# Fitting a nanobody to the cleft of a clam lysozyme

The binding site on the invertebrate-type lysozyme of Ruditapes philippinarum mixes acidic and basic side chains with aromatic rings and exposed backbone. A nanobody has to cover the nonpolar patches while compensating the polar groups for the water it displaces. No experimental measurements enter here: structures and binding effects alike are computational predictions.

Target sequence: FAPGMVSQKCLLCMCKLESGGCKPIGCRMDVGSLSCGYFQIKQPYWIDCGKPGKDWKSCSNDINCSSKCVQQYMKRYATHYRCPLNCEGFAREHNGGPNGCHSSRTLKYWELLQKIPGCKGVKFS

Starting nanobody: EVQLVESGGGVVQPGGSLRLSCAASGFTLSDYAMYWYRQAAGIERELIATINIDSDKYYVDSVKGRFTISRDNSENTMYLQMNSLRAEDTGLYYCARAAGTRGNFEYWGQGTLVTVSS

In silico complex, binder last:
Amino acid sequence: FAPGMVSQKCLLCMCKLESGGCKPIGCRMDVGSLSCGYFQIKQPYWIDCGKPGKDWKSCSNDINCSSKCVQQYMKRYATHYRCPLNCEGFAREHNGGPNGCHSSRTLKYWELLQKIPGCKGVKFS
Amino acid sequence: EVQLVESGGGVVQPGGSLRLSCAASGFTLSDYAMYWYRQAAGIERELIATINIDSDKYYVDSVKGRFTISRDNSENTMYLQMNSLRAEDTGLYYCARAAGTRGNFEYWGQGTLVTVSS
Repeated sequence: FAPGMVSQKCLLCMCKLESGGCKPIGCRMDVGSLSCGYFQIKQPYWIDCGKPGKDWKSCSNDINCSSKCVQQYMKRYATHYRCPLNCEGFAREHNGGPNGCHSSRTLKYWELLQKIPGCKGVKFS
Repeated sequence: EVQLVESGGGVVQPGGSLRLSCAASGFTLSDYAMYWYRQAAGIERELIATINIDSDKYYVDSVKGRFTISRDNSENTMYLQMNSLRAEDTGLYYCARAAGTRGNFEYWGQGTLVTVSS
């Protein structure tokens, strides 16, 4: 994965949760709009992370491009919303978008992430 | 409670202009990336413009050079200035607050109708 604020282990756990084993699963409809690829990225998220790669869908299905997008998104928004700079903060911000790291609506996502084999205790990385 | 209310839609001739407004309540608009979408009949909603927390702006190619997104933080309101309107710009226009990936917490307005016809 791309280097940055989010640890490699945290990215792996997010990737496994989002794409059912960290896979380039293409696009799926999610709450009225498409989510694509390894991290199930929506088009507005890709724009906001600085539009890495050639386009939203191809970037989302490339492991290095999509993880770079997550890293750049967290550099902008996790710091802006004063998220805990740990895997819980980043994962919840990814799931819920703006201020997602402080929303009770993202607690279930964090619970599911920690149940992935090898992801228990990932909070501190 | 978070609310978004669009206004300023109407009927215009091709080549005309409209200014859409998105009044926000229940949150500070400048703290969030904000979006304009449009939906023509029988088509999925299309993202057309964005403004992020750093005031960086993005436009899809079909509107670039004709539409301008802006905001007035003192009025907690976002705008879309639409110039050189075309028949294909006809549709329901929505403002939206930024969304995450899964389990999204997107907030949408009711929409404002823009009809471009001669």

Numbering is sequential along each chain and follows no antibody scheme. Each trial mutates the template, the best design so far, and is compared with it.

## 1. Asn52 to Glu, Ala99 to Phe

With Asn52 to Glu in CDR2 and Ala99 to Phe in CDR3, predicted binding is weaker. In the template, Asn52 only grazes the target's Asp48, Arg76 and Tyr77, and Ala99 its Tyr73, Gly97 and Pro98. The mutant cannot be placed reliably, so contacts offer no explanation. Neither mutation is kept.

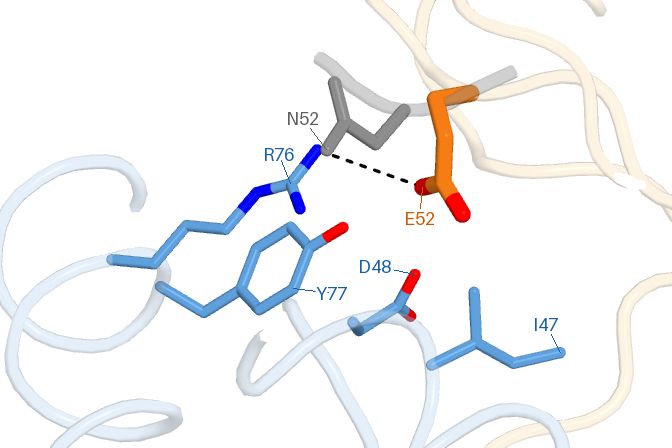
Asn52 to Glu, with the old side chain gray, the new one orange, and target residues Ile47, Asp48, Arg76 and Tyr77 blue. Dashes in these pictures mark polar contacts in a single prediction; the text goes by what most predictions agree on, which may be fewer bonds.

## 2. Asn52 to Met, Ile53 to Leu, Ala99 to Thr

Changing Asn52 to Met, Ile53 to Leu and Ala99 to Thr is expected to hurt, and the template stands. Ile53 originally rests against the target's Tyr77 and His80. The mutant's binding geometry is again uncertain, leaving the cause open.

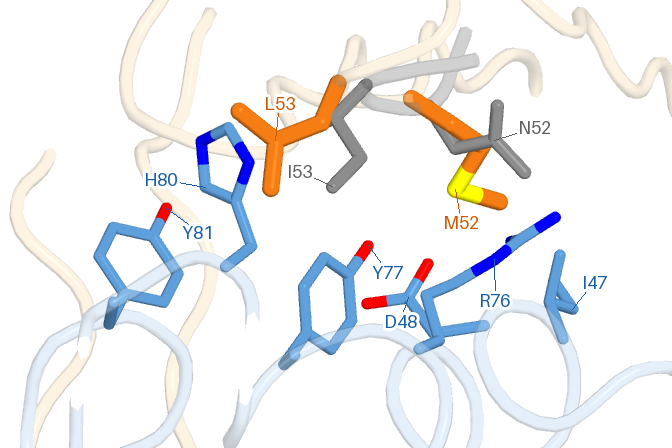
Ile53 to Leu and Asn52 to Met, with target Asp48, Arg76, Tyr77 and His80.

## 3. Asp54 to Gln

Asp54 to Gln gives a better predicted binder, which becomes the template. This CDR2 position trades a salt bridge with the target's Arg76 for a glancing contact, while the binder's Gly100 gains a backbone hydrogen bond to target Gly96. The ion pair may not have repaid the cost of desolvating aspartate here.

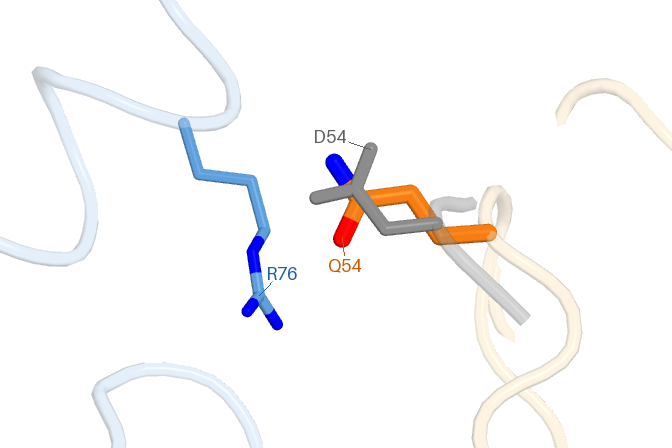
Asp54 to Gln beside target Arg76.

## 4. Thr101 to Ser, Phe105 to Glu

With Thr101 to Ser and Phe105 to Glu, both in CDR3, the modelled interaction gets stronger, and both carry forward. Serine gives up threonine's packing against target Gln40 and Tyr45 but keeps the hydrogen bond to Glu18 and the backbone pairing with His94 and Asn95. Glu105 exchanges the ring's broader packing for a salt bridge to the target's Arg105, and the binder's Glu106 gains one to target Lys42. Better charge matching plausibly contributes, though neither mutation is tested alone.

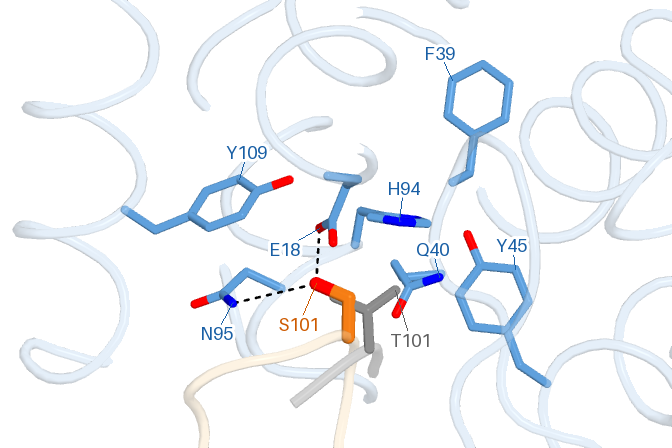
Thr101 to Ser among target Glu18, Gln40, Tyr45, His94 and Asn95.

## 5. Ala33 to Ser, Gln54 to Phe, Arg102 to Tyr

Ala33 to Ser, Gln54 to Phe and Arg102 to Tyr together are expected to help, and all enter the template. In CDR1, Ser33 hydrogen bonds to target Asp48 and Tyr77, which alanine hardly reached. Gln54, by now hydrogen bonded to target Arg76, gives way to a ring lying against Arg76, Tyr77 and His80, flat groups that suit an aromatic partner. Tyr102 forfeits arginine's salt bridge to target Glu18 but covers Arg28, Asp30 and Gln40.

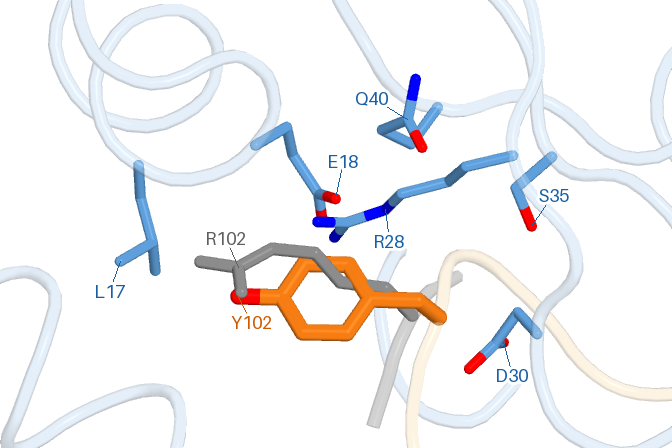
Arg102 to Tyr, with target Glu18, Arg28, Asp30 and Gln40.

## 6. Asp56 to Glu, Tyr102 to Arg

Asp56 to Glu with Tyr102 to Arg leaves predicted binding about the same, so the template is retained. Either acid at 56 pairs with target Arg76. Arg102 recovers its salt bridge to target Glu18 and bonds to the backbone of Leu17 and Glu18, while the binder's Ser33 loses its bond to target Tyr77. Arginine and tyrosine may be comparable solutions at 102, unless the two mutations offset each other.

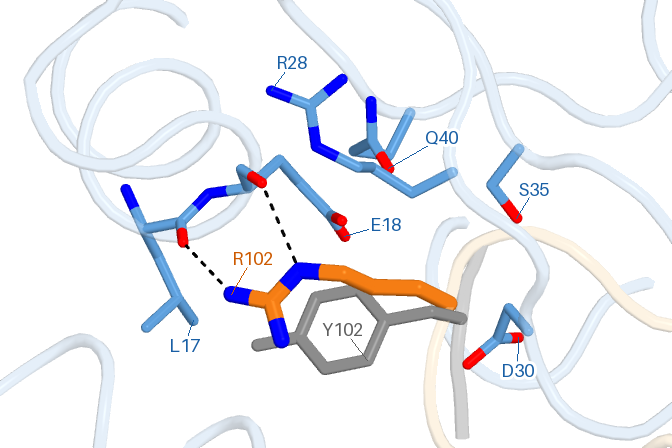
Tyr102 to Arg, with target Leu17, Glu18, Asp30 and Gln40.

## 7. Tyr58 to Trp, Asn104 to Gly

The design with Tyr58 to Trp and Asn104 to Gly is expected to be a stronger binder and takes over as template. Trp58 offers a larger ring to the same target residues, Ile47 and Lys51. Asn104 had no persistent contact, and glycine only brushes target Asp30 and Asn95. Nearby, however, new backbone hydrogen bonds join the binder's Gly100 to target Lys42 and Asn95. Both the broader ring and a better seated CDR3 could contribute.

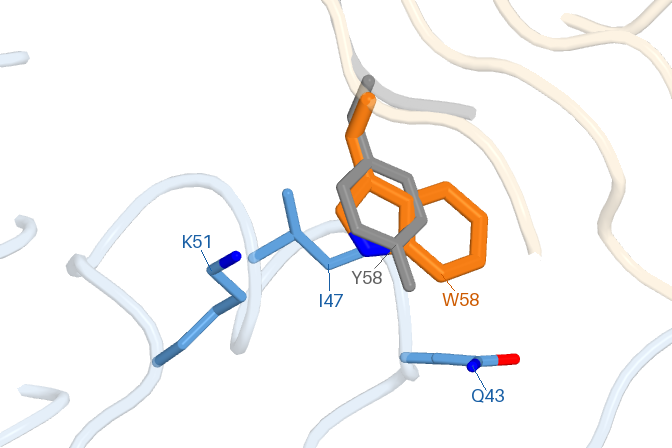
Tyr58 to Trp beside target Gln43, Ile47 and Lys51.

## 8. Asp56 to Glu, Ala98 to Ile

After Asp56 to Glu and Ala98 to Ile, predicted binding is stronger, and both are kept. Glu56 preserves the salt bridge to target Arg76. Ala98 merely skimmed target Gly96, whereas isoleucine reaches Lys42 and Pro44, whose methylene groups suit a branched hydrocarbon. That added packing is the likelier explanation, although it is not isolated.

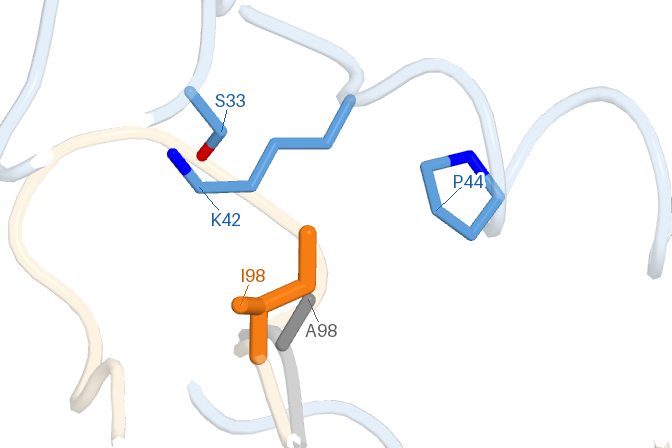
Ala98 to Ile, with the target's Ser33, Lys42 and Pro44.

## 9. Phe54 to Asp, Trp58 to Tyr

Returning Phe54 to Asp and Trp58 to Tyr makes a far poorer predicted binder, and the template is unchanged. Asp54 regains the salt bridge to target Arg76 at the expense of the ring's packing against Arg76, Tyr77 and His80. Tyr58 still meets target Ile47 and Lys51. As in trial 3, aspartate looks ill suited to 54, though the smaller ring at 58 may share the cost.

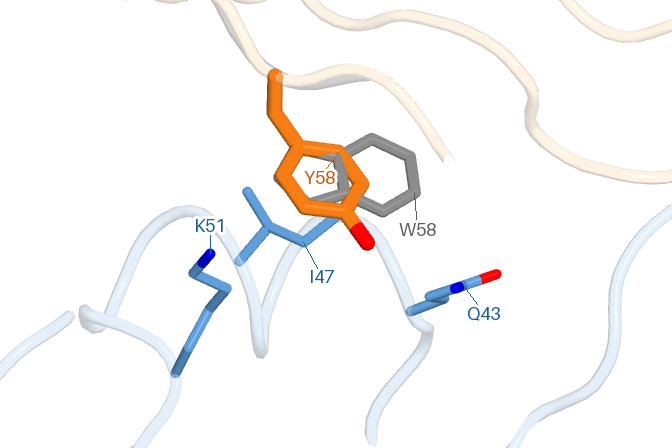
Trp58 to Tyr beside target Gln43, Ile47 and Lys51.

## 10. Tyr102 to Lys, Glu106 to Leu

With Tyr102 to Lys and Glu106 to Leu, the modelled interaction gets weaker, and both are dropped. Lys102 reaches target Glu18 but leaves Arg28, Asp30 and Ser35. Leu106 touches target Val31 and Lys42, yet cannot reproduce glutamate's salt bridge to Lys42 or its hydrogen bonds to the target loop from Val31 to Ser33. Either loss could matter.

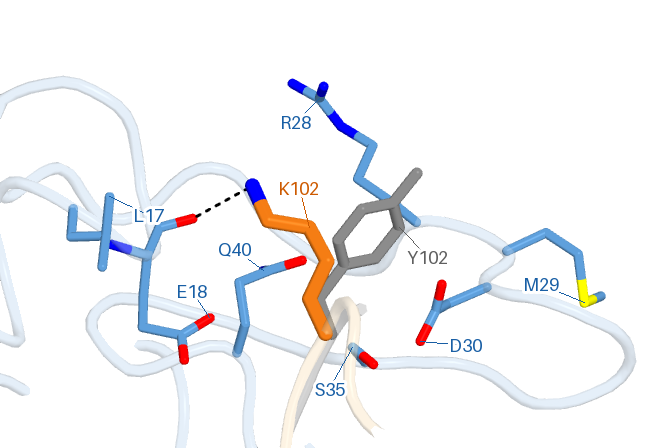
Tyr102 to Lys, with target Glu18, Arg28, Asp30, Ser35 and Gln40.

## 11. Ser33 to Trp, Asn52 to His, Glu105 to Trp

Ser33 to Trp, Asn52 to His and Glu105 to Trp are expected to hurt badly, and none is retained. Trp33 puts bulk against target Asp48 where serine supplied a hydrogen bond. His52 bonds to target Asp48 and Arg76, replacing asparagine's bond to Tyr77. Trp105 still lies against target Arg105, without the salt bridge. The binder's Tyr32 and Ile53 also lose packing, suggesting that the larger residues displace their neighbours.

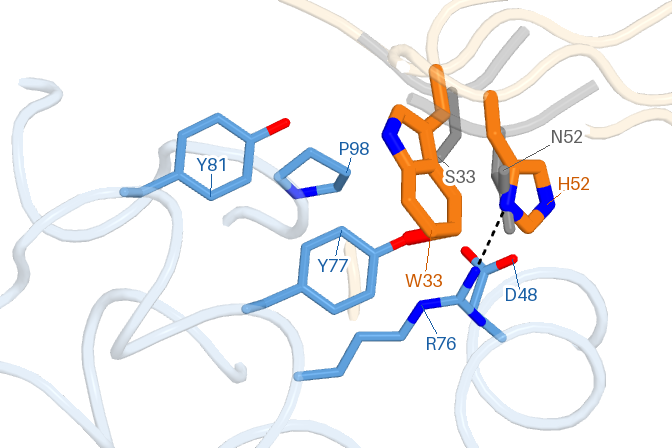
Ser33 to Trp and Asn52 to His, with target Asp48, Arg76, Tyr77 and Pro98.

## 12. Glu56 to Asp, Glu105 to Tyr

Combining Glu56 to Asp with Glu105 to Tyr yields a poorer predicted binder, so the template stays. The shorter acid still pairs with target Arg76. Tyr105 contacts and hydrogen bonds to target Arg105 but cannot balance its charge. The missing ion pair is a plausible cause, although the binder's Trp58 also slips off target Lys51.

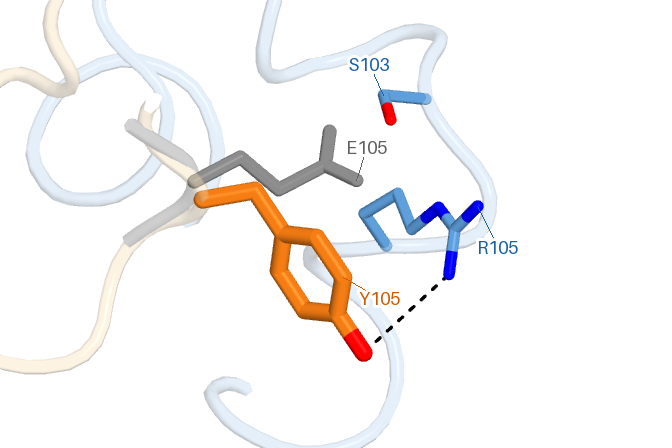
Glu105 to Tyr beside target Ser103 and Arg105.

## 13. Ser101 to Gly, Glu105 to Phe

With Ser101 to Gly and Glu105 to Phe, predicted binding is much weaker, and the pair is discarded. Glycine loses the hydroxyl's bonds to target Glu18 and Asn95, keeping only the backbone pairing with His94. The neighbouring Gly100 also loses its backbone bonds to the target. Phe105 covers target Gly96, Arg105 and Thr106 but forms no salt bridge. The spreading losses suggest that serine helps hold CDR3 in place.

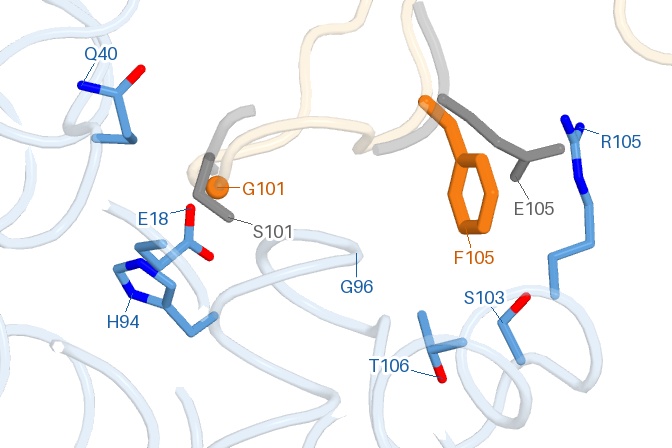
Ser101 to Gly and Glu105 to Phe, with target Glu18, His94, Gly96, Arg105 and Thr106.

## 14. Ile98 to Ala, Tyr102 to Phe

The variant with Ile98 to Ala and Tyr102 to Phe is expected to be a weaker binder and is set aside. Phe102 reproduces tyrosine's contacts, whose hydrogen bonds all use its backbone. Ala98 no longer reaches target Lys42 and Pro44, so lost packing at 98 seems the more probable cause, consistent with trial 8.

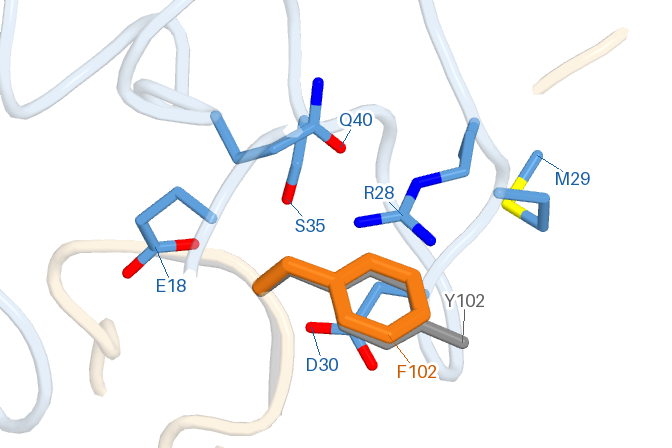
Tyr102 to Phe, with target Arg28, Asp30, Ser35 and Gln40.

## 15. Ala99 to Ser, Ser101 to Gly, Glu106 to Leu

On changing Ala99 to Ser, Ser101 to Gly and Glu106 to Leu, the modelled interaction gets far weaker, and the template holds. Ser99 stays against target Gly96 and adds a bond to the Asn95 backbone. Gly101 again releases target Glu18 and Asn95, however, and Leu106 lacks glutamate's polar links to Lys42 and the target loop. The added hydroxyl apparently cannot compensate.

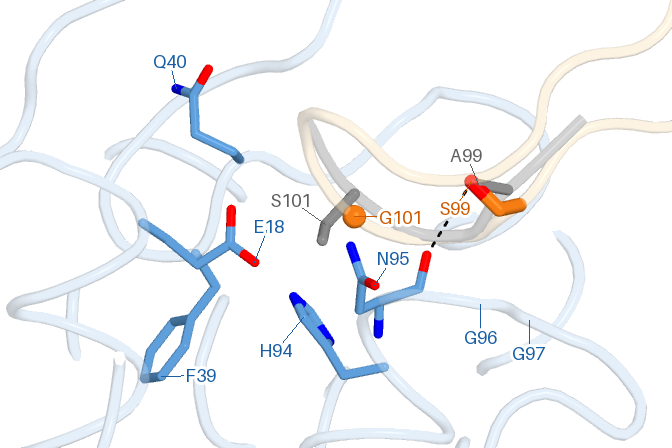
Ser101 to Gly and Ala99 to Ser, with target Glu18, His94, Asn95 and Gly96.

## 16. Asp31 to Trp, Trp58 to Met

Asp31 to Trp with Trp58 to Met is expected to hurt, and neither is adopted. Position 31 bonds to target Tyr81 through its backbone with either side chain. Met58 holds target Ile47 but misses Lys51, suggesting that a ring spans this patch better. The binder's Glu105 also loses its salt bridge, which the local contacts do not explain.

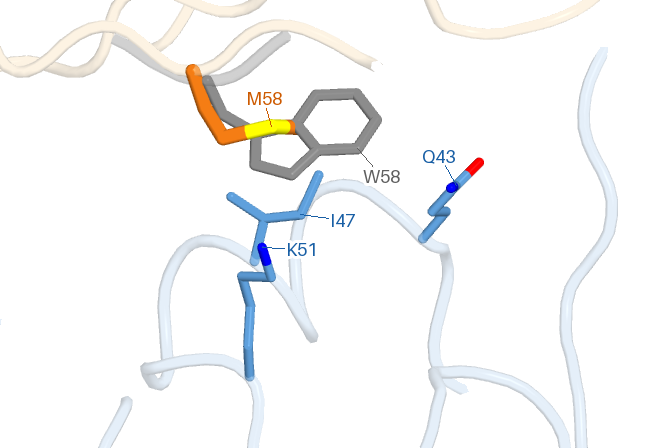
Trp58 to Met beside target Gln43, Ile47 and Lys51.

## The final design and what the target wants

The best design is the template from trial 8, a far better predicted binder than the start, with a confidently modelled interface. Its new residues are Ser33, Phe54, Glu56, Trp58, Ile98, Ser101, Tyr102, Gly104 and Glu105.

Final sequence: EVQLVESGGGVVQPGGSLRLSCAASGFTLSDYSMYWYRQAAGIERELIATINIFSEKWYVDSVKGRFTISRDNSENTMYLQMNSLRAEDTGLYYCARIAGSYGGEEYWGQGTLVTVSS

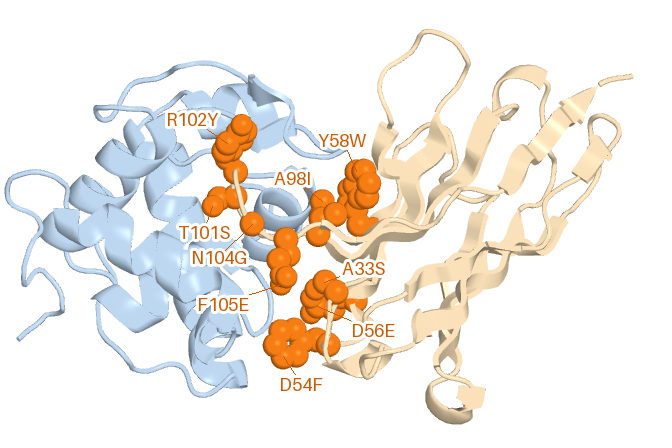
The final complex, with the target pale blue, the binder pale orange and side chains that differ from the start as orange spheres.

Most mutations come in groups, so individual preferences are inferences. In CDR3, the predictions favor a loop that pairs with the target backbone, with a small hydroxyl at 101 for target Glu18 and Asn95, and acids at 105 and 106 for target Arg105 and Lys42. Around these they favor a branched hydrophobe at 98, glycine at 104 and tyrosine at 102, where arginine or phenylalanine may also serve.

Against the target's helices, they favor a small hydrogen bond donor at binder position 33, aromatic rings at 54 and 58, and an acid at 56 facing target Arg76. They disfavor aspartate at 54, extra bulk at 33 and 52, glycine at 101, and aromatic or aliphatic replacements for the CDR3 glutamates.